Engineer: What is the target?

Analyst: It is a protein containing an RNA polymerase sigma-70 region 4 domain, and the sequence may cover just one domain of it.

Engineer: The target sequence is: MKNTYQLELNKIENKLVVGSAKLLSKVAEAVNDLQNKKPSTKEKQNLLEEIKVGLKAYQELEVLKLHFKGVPNKTIAIDFGLSEARISQLLKKTKAEWLK

The starting design, an 82-residue minibinder, is: DEEEEEEESRILNAKLLRLLEKIIDKLEKGKKVKKADVEELSDIVSRIARRKGKSGKKNSFDEALQIFIGYAILVIIKYLNQ

The predicted pose of the binder on its target:
């Protein structure tokens, strides 16, 4: 029972590693552009939007990981500053999206 | 003990992600990031880095990348808050 979700957890961990690397790449690109390229206001907003999308996706994977590790939705909600209803909503959306 | 360490890690990681989302949302909207939020981000990243070396356990690659992302976003804030 303790390892019921080990295959899902392995898949989520792999996606977290890939997601972390992609997010770091986007943030590093943003740092480089801000320091070296004098981006326009629109270019700055696009860089920040890409980072925002990546952070949101990474958060969804972290919530999904905690769920399959058996952390109660109430605890996850407190940790992330969201309602239990919002956590349930995210889990419903993300299980099919990230695990097939 | 190990359970307490895992709980601390979970809490700090969630705080980091929550704060990063708040900060990026402000920056995207052209708002300035408050000094208190900058200090909190710096503190959280430092706490995560110290915790990772405390027990001698290896951190996952994604946790190490979280630390680097946090530091890189501190640089972005300094540039955009000017």
């Amino acid at each position: 029972m303790k390892n019921t979700y080990q295959l899902e957890l392995n898949k989520i961990e792999n996606k977290l590693v890939v997601g972390s690397a992609k997010l770091l790449s986007k943030v590093a690109e943003a740092v480089n552009d801000l320091q070296n390229k004098k981006p326009s206001t629109k270019e700055k907003q696009n860089l920040l939007e890409e980072i925002k999308v990546g952070l949101k996706a990474y958060q969804e994977l972290e919530v999904l990981k905690l769920h399959f590790k058996g952390v109660p939705n109430k605890t996850i909600a407190i940790d992330f500053g969201l309602s239990e209803a919002r956590i349930s909503q995210l889990l419903k959306k993300t299980k099919a999206e990230w695990l097939k | 003990d190990e359970e307490e360490e895992e709980e601390e890690s979970r809490i700090l990681n969630a705080k980091l992600l929550r704060l990063l989302e708040k900060i990026i949302d402000k920056l995207e909207k052209g708002k300035k990031v408050k000094k208190a939020d900058v200090e909190e981000l710096s503190d959280i990243v430092s706490r995560i880095a110290r915790r990772k070396g405390k027990s001698g356990k290896k951190n996952s690659f994604d946790e190490a990348l979280q630390i680097f992302i946090g530091y890189a976003i501190l640089v972005i804030i300094k540039y955009l808050n000017q």

Where is the site?

Analyst: On a mostly helical surface. The target offers hydrophobic residues such as Leu24, Val27, Val31, Leu48 and Leu55, bordered by charged ones such as Lys52 and Asp79. The binder meets them with helices 1 and 3. Every structure and outcome here is a computational prediction, not an assay result. Each variant is compared with the baseline, the best design so far.

Engineer: Where does the variant with Ala14Lys and Ala72Val land relative to the starting design?

Analyst: Far below it, as predicted. Binder Ala14 in helix 1 rests against target Asp79 and Phe80, and Ala72 in helix 3 against target Val27. The variant has no reliable pose. Either larger side chain might crowd its neighbours, but their effects cannot be separated.

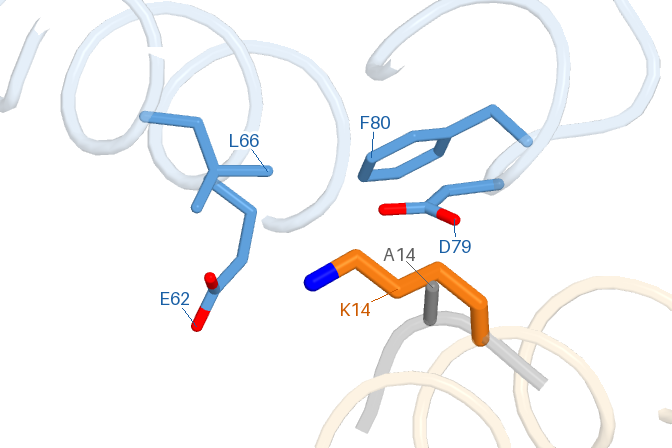
Ala14Lys near target Glu62, Leu66, Asp79 and Phe80, with the old side chain gray, the new one orange and target residues blue. Only one of the repeated predictions is pictured each time, with dashes for its possible hydrogen bonds; some don't hold up in repeat predictions, and the text doesn't count them.

Engineer: Is binding better after Ile76Phe, or not?

Analyst: It is predicted to be far worse. Binder Ile76 in helix 3 nestles against target Val31 and Leu34, and with phenylalanine no convincing complex forms. The position stays hydrophobic, so the ring's size or shape is the likely problem.

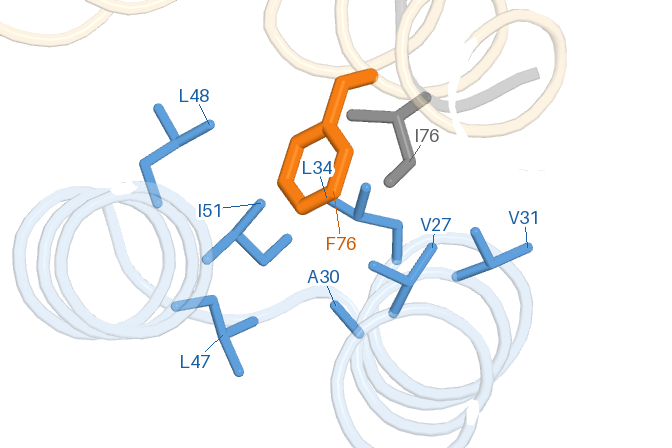
Ile76Phe near target Val27, Val31, Leu34 and Leu48.

Engineer: Could Arg18Gln with Ile76His boost affinity?

Analyst: No, the pair is expected to reduce it sharply. Binder Arg18 in helix 1 lies against target Phe80 and Gly81, but the variant's placement is uncertain. Histidine puts another ring at 76, this time polar, which may suit those hydrophobic neighbours poorly. Arg18Gln could also contribute.

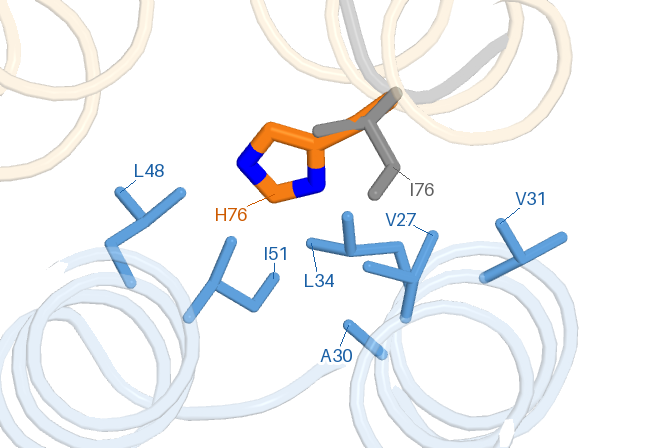
Ile76His near target Val31 and Leu34, with the variant laid onto the earlier design's pose.

Engineer: Should Leu27Trp bind worse than the baseline?

Analyst: Yes, far worse in the predictions. Binder Leu27 in helix 1 touches target Leu48, a good match of aliphatic side chains. Tryptophan gives no dependable pose, perhaps because its bulk does not fit there.

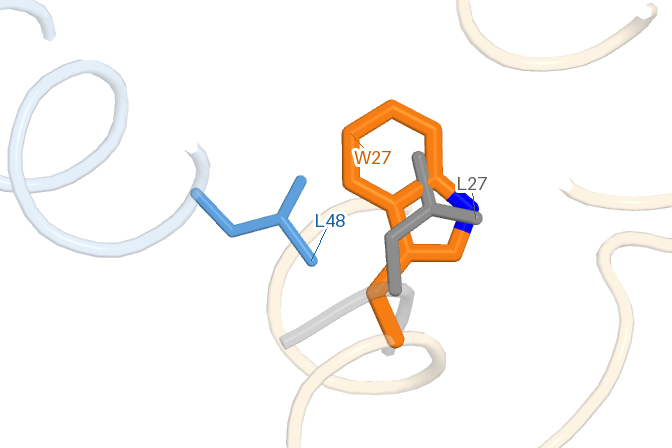
Leu27Trp beside target Leu48.

Engineer: Does Glu63Thr make the binder stick better?

Analyst: No, predicted binding is much worse. Binder Glu63 in helix 3 has no lasting contact with the target, yet the variant lacks a trustworthy pose. The contacts do not explain this, though threonine is generally less suited to helices.

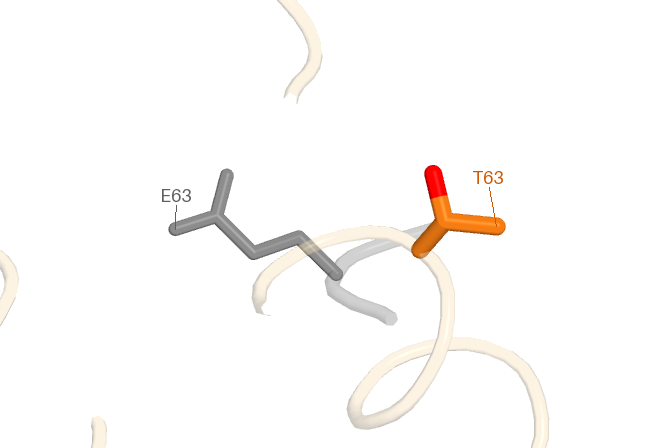
Glu63Thr, with no target residue close enough to be drawn.

Engineer: Where does Ala72Arg alone land?

Analyst: Far above the baseline in predicted binding. Where binder Ala72 touches target Val27, arginine lies against Val31 and hydrogen-bonds to Gln35. Its long hydrocarbon stem can cover a hydrophobic residue while its tip reaches a polar one, which plausibly explains the gain.

Other contacts shift too. Binder Leu17 trades target Glu62 and Phe80 for Gln59, and binder Arg18 leaves target Gly81. Binder Asp62 meets target Leu24, and binder Glu28 gains a backbone hydrogen bond with target Gln45. This variant becomes the baseline.

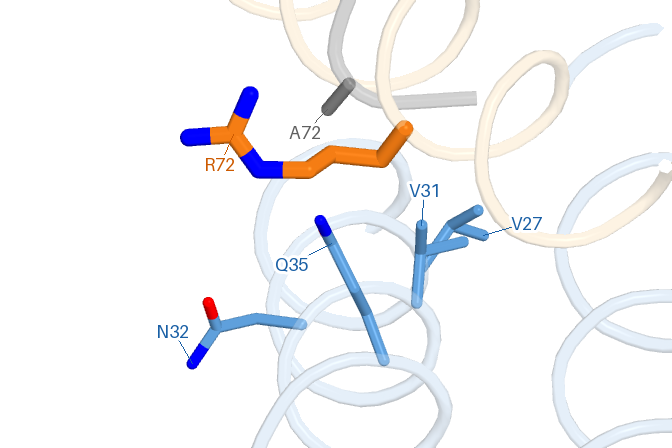
Ala72Arg near target Val27, Val31, Asn32 and Gln35.

Engineer: Is binding better after Leu17Ala with Val75Pro?

Analyst: No, it is computed to be far worse, with no credible pose. Binder Leu17 in helix 1 leans on target Tyr58 and Gln59, and Val75 in helix 3 on target Gln35. Alanine offers less surface and proline tends to disrupt helices, so either could be responsible.

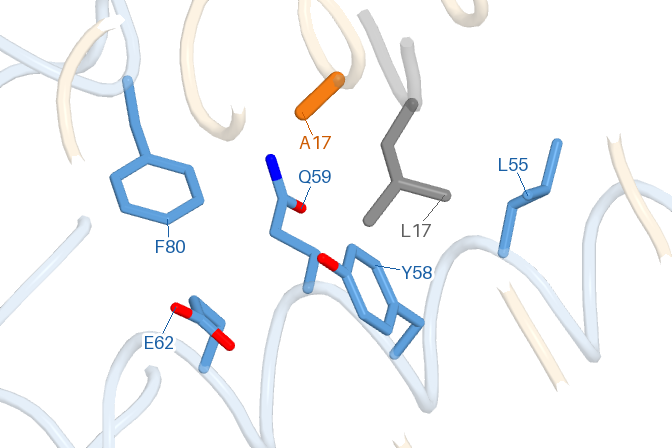
Leu17Ala near target Leu55, Tyr58 and Gln59.

Engineer: Could Glu21Gln with Val75Ala boost affinity?

Analyst: No, it is expected to stay about level. Binder position 21 in helix 1 swaps a salt bridge with target Lys56 for a hydrogen bond to Gln59, while Ala75 only grazes target Gln35. Neither the bridge nor valine's bulk seems essential. The baseline stands.

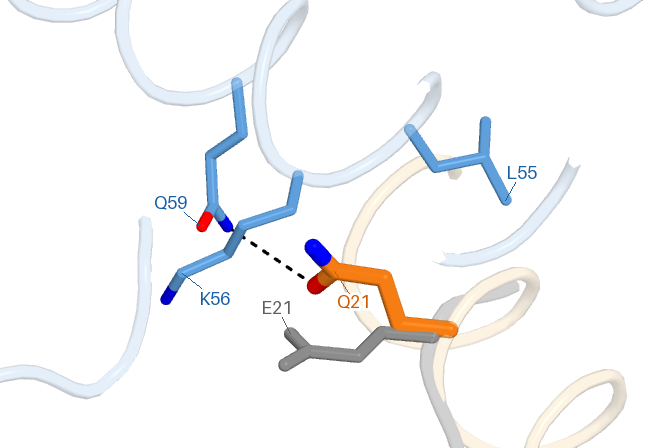
Glu21Gln near target Leu55, Lys56 and Gln59.

Engineer: Should Arg10Ser bind worse than the baseline?

Analyst: Yes, much worse by prediction. Binder Arg10 in helix 1 stretches along target Leu66 and Val71 and forms a salt bridge with Asp79. Serine merely brushes Leu66. Losing both reach and positive charge probably removes an anchor.

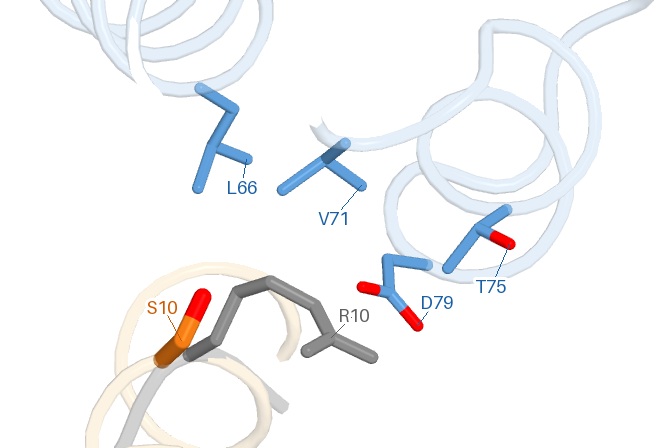
Arg10Ser near target Leu66, Val71, Thr75 and Asp79.

Engineer: Does Glu28Leu with Leu80Glu make the binder stick better?

Analyst: Yes, predicted binding improves. Binder Glu28 in helix 1 forms a salt bridge with target Lys52 but sits near the like-charged Glu49. Leucine gives up both the bridge and that repulsion, packing against target Leu48 and Lys52 and keeping the backbone hydrogen bond with Gln45. In helix 3, binder Leu80 hardly reaches target Lys44, whereas glutamate forms a salt bridge with it. Either change could help, and both enter the baseline.

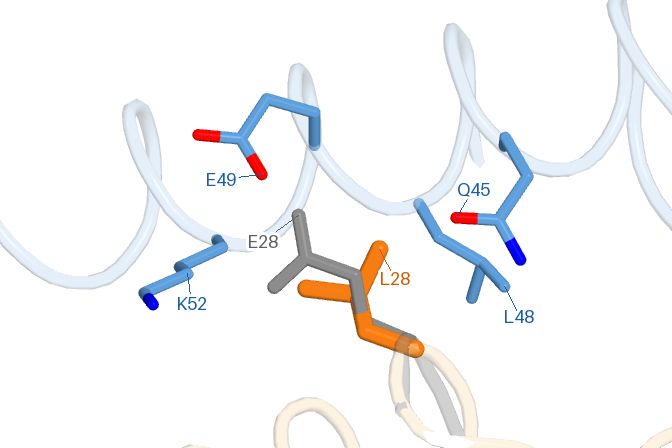
Glu28Leu near target Gln45, Leu48, Glu49 and Lys52.

Engineer: Where does Ile76Val land?

Analyst: On par with the baseline in the predictions, so isoleucine stays. Binder Ile76 now sits against target Leu34 and Gln35, and valine keeps those contacts. A slightly smaller branched side chain seems sufficient.

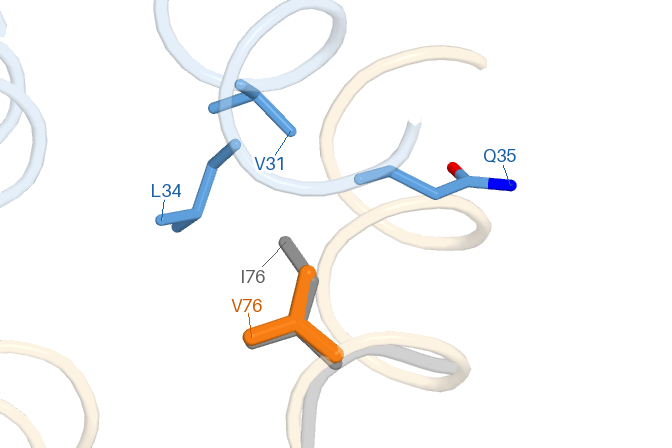
Ile76Val near target Val31, Leu34 and Gln35.

Engineer: Is binding better after Leu17Thr?

Analyst: It is predicted to be about the same. Binder Thr17 keeps target Gln59 but leaves Tyr58. Binder Asn13 now packs against and hydrogen-bonds to that tyrosine, while binder Asp62 loses its bond to it. Binder Glu21 gains target Leu55, and Arg10 and Arg18 lose some contact with target Asp79. These shifts may cancel out, and Leu17 stays.

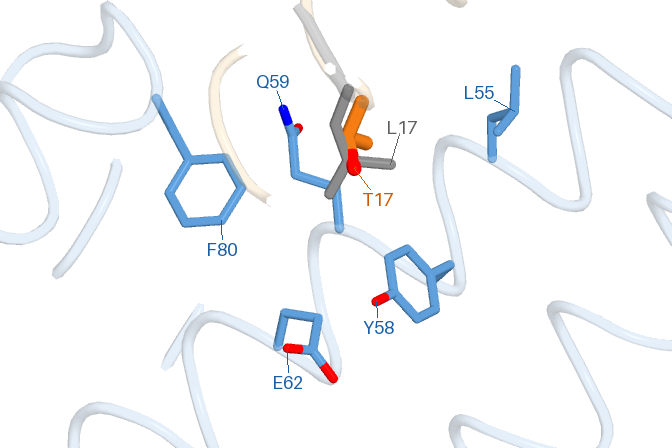
Leu17Thr near target Leu55, Tyr58 and Gln59.

Engineer: Could Glu21Ile with Ile73Met boost affinity?

Analyst: No, modelled binding stays level, and neither is kept. Binder Ile21 replaces the salt bridge with packing against target Leu55 and Lys56. In helix 3, Met73 touches target Val31 just as isoleucine does. Elsewhere, binder Arg18 regains target Gly81, Arg10 leaves target Val71, and Leu28 loses its bond with target Gln45. Position 21 appears to accept polar or hydrophobic side chains.

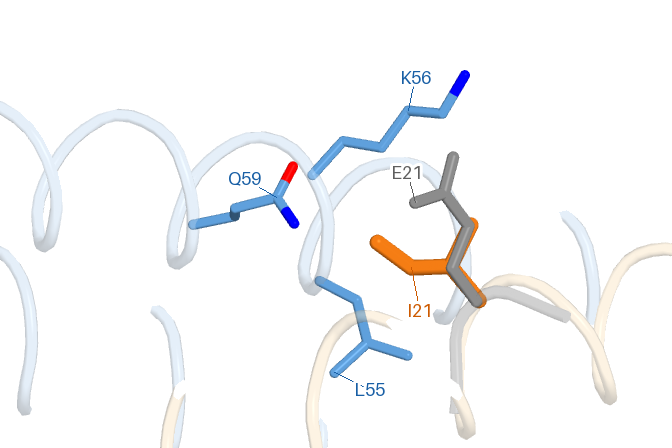
Glu21Ile near target Leu55, Lys56 and Gln59.

Engineer: Should Asp25Tyr with Gln66Glu bind worse?

Analyst: No, about the same by prediction, so the baseline holds. In helix 1, binder Asp25 forms a salt bridge with target Lys52, whereas tyrosine finds no stable partner. In helix 3, Glu66 preserves glutamine's hydrogen bond to target Tyr58, as either can accept one from a hydroxyl. The bridge looks dispensable, unless Glu66 compensates.

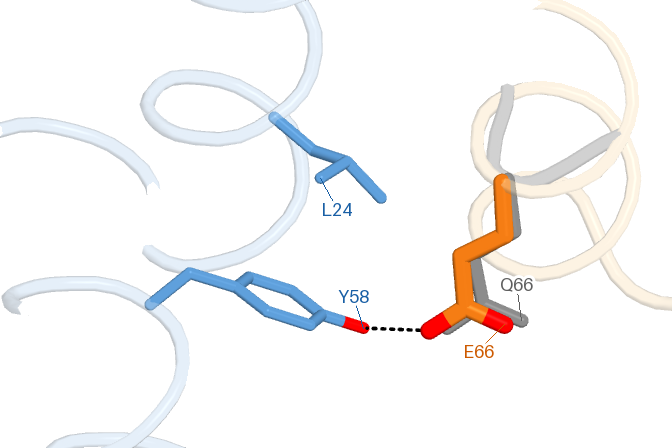
Gln66Glu near target Leu24 and Tyr58.

Engineer: Does Glu80Phe make the binder stick better?

Analyst: No, predicted binding stays roughly where it is, and Glu80 remains. Binder position 80 exchanges its salt bridge with target Lys44 for packing against target Leu48. Either interaction may serve, or the earlier gain may owe more to Glu28Leu, which no variant isolates.

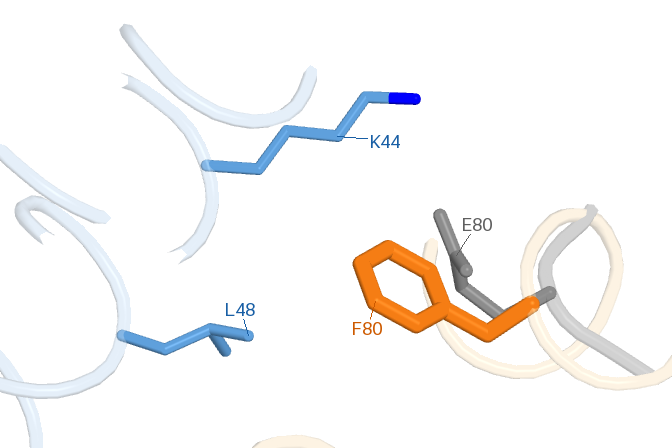
Glu80Phe near target Lys44 and Leu48.

Engineer: Where does Leu17Thr with Asp25Glu land?

Analyst: Level with the baseline in predicted binding, and neither is adopted. Binder Thr17 again keeps only target Gln59, while Asn13 takes over from Asp62 in hydrogen-bonding to target Tyr58. Binder Glu25, longer but equally charged, retains the bridge to target Lys52. Binder Glu21 moves from target Lys56 to Leu55 and Gln59.

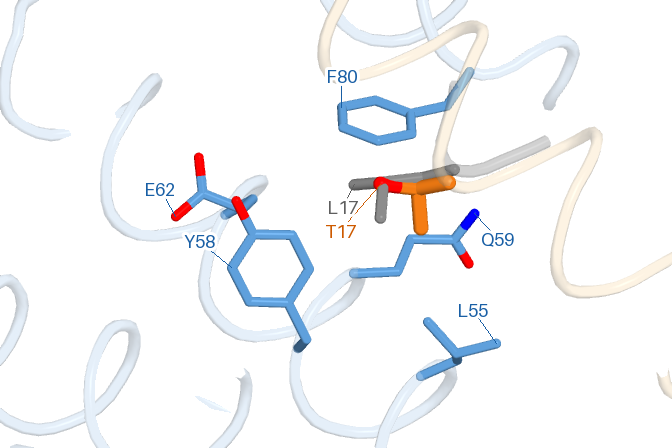
Leu17Thr near target Tyr58, Gln59 and Glu62.

Engineer: Is binding better after Ser9Arg?

Analyst: It is predicted to be essentially unchanged, so Ser9 stays. Neither side chain at this helix 1 position engages the target consistently, so the added charge apparently lacks a partner. Binder Leu28 does pick up target Glu49.

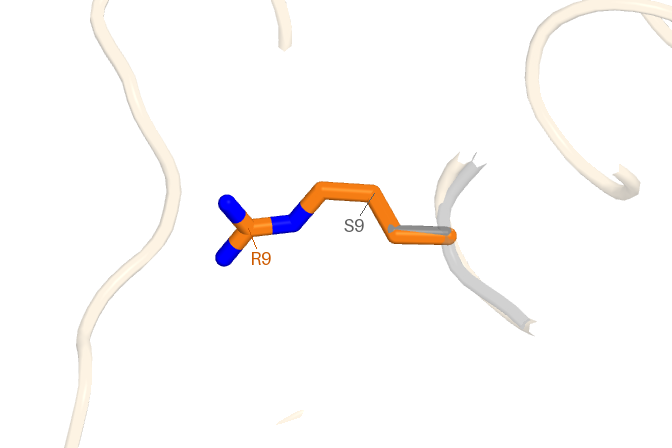
Ser9Arg, with no target residue close enough to be drawn.

Engineer: Which design is best overall?

Analyst: The one carrying Glu28Leu, Ala72Arg and Leu80Glu. It is predicted to bind far better than the start, with a confidently modelled interface.

Its sequence is: DEEEEEEESRILNAKLLRLLEKIIDKLLKGKKVKKADVEELSDIVSRIARRKGKSGKKNSFDEALQIFIGYRILVIIKYENQ

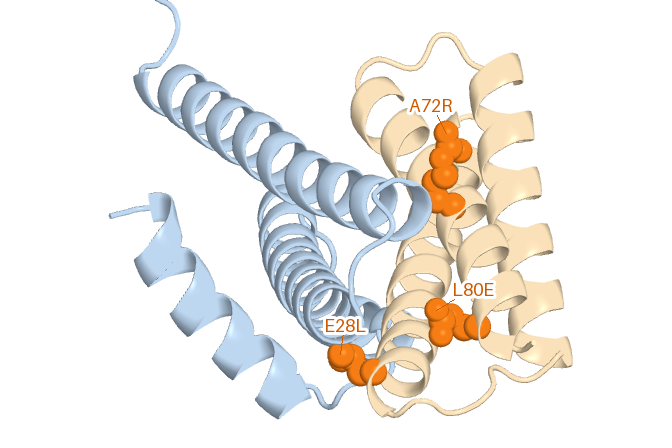
The final complex, with the target pale blue, the binder pale orange and side chains that differ from the start as orange spheres.

Engineer: What does this target want from a binder?

Analyst: The predictions favor long, positively charged side chains at binder positions 10 and 72. Arg10 spans target Leu66, Val71 and Asp79, while Arg72 covers target Val31 and bonds to Gln35.

They also favor aliphatic packing along both helices: binder Leu20, Ile24, Leu27 and Leu28 against target Leu48, Ile51, Lys52 and Leu55, and binder Leu65, Ile69, Ile73 and Ile76 against the target helix running from Leu24 to Gln35. Binder Asp62 and Gln66 supply hydrogen bonds to target Tyr58. Binder positions 9, 17, 21, 25 and 80 allow some variety.

The predictions argue against shortening Arg10, replacing Glu63 with threonine, or placing bulky rings at 27 or 76, though the rings and the threonine appear only on the starting design. Lysine at 14 and proline at 75 are also suspect, with less certainty because each comes paired with another mutation.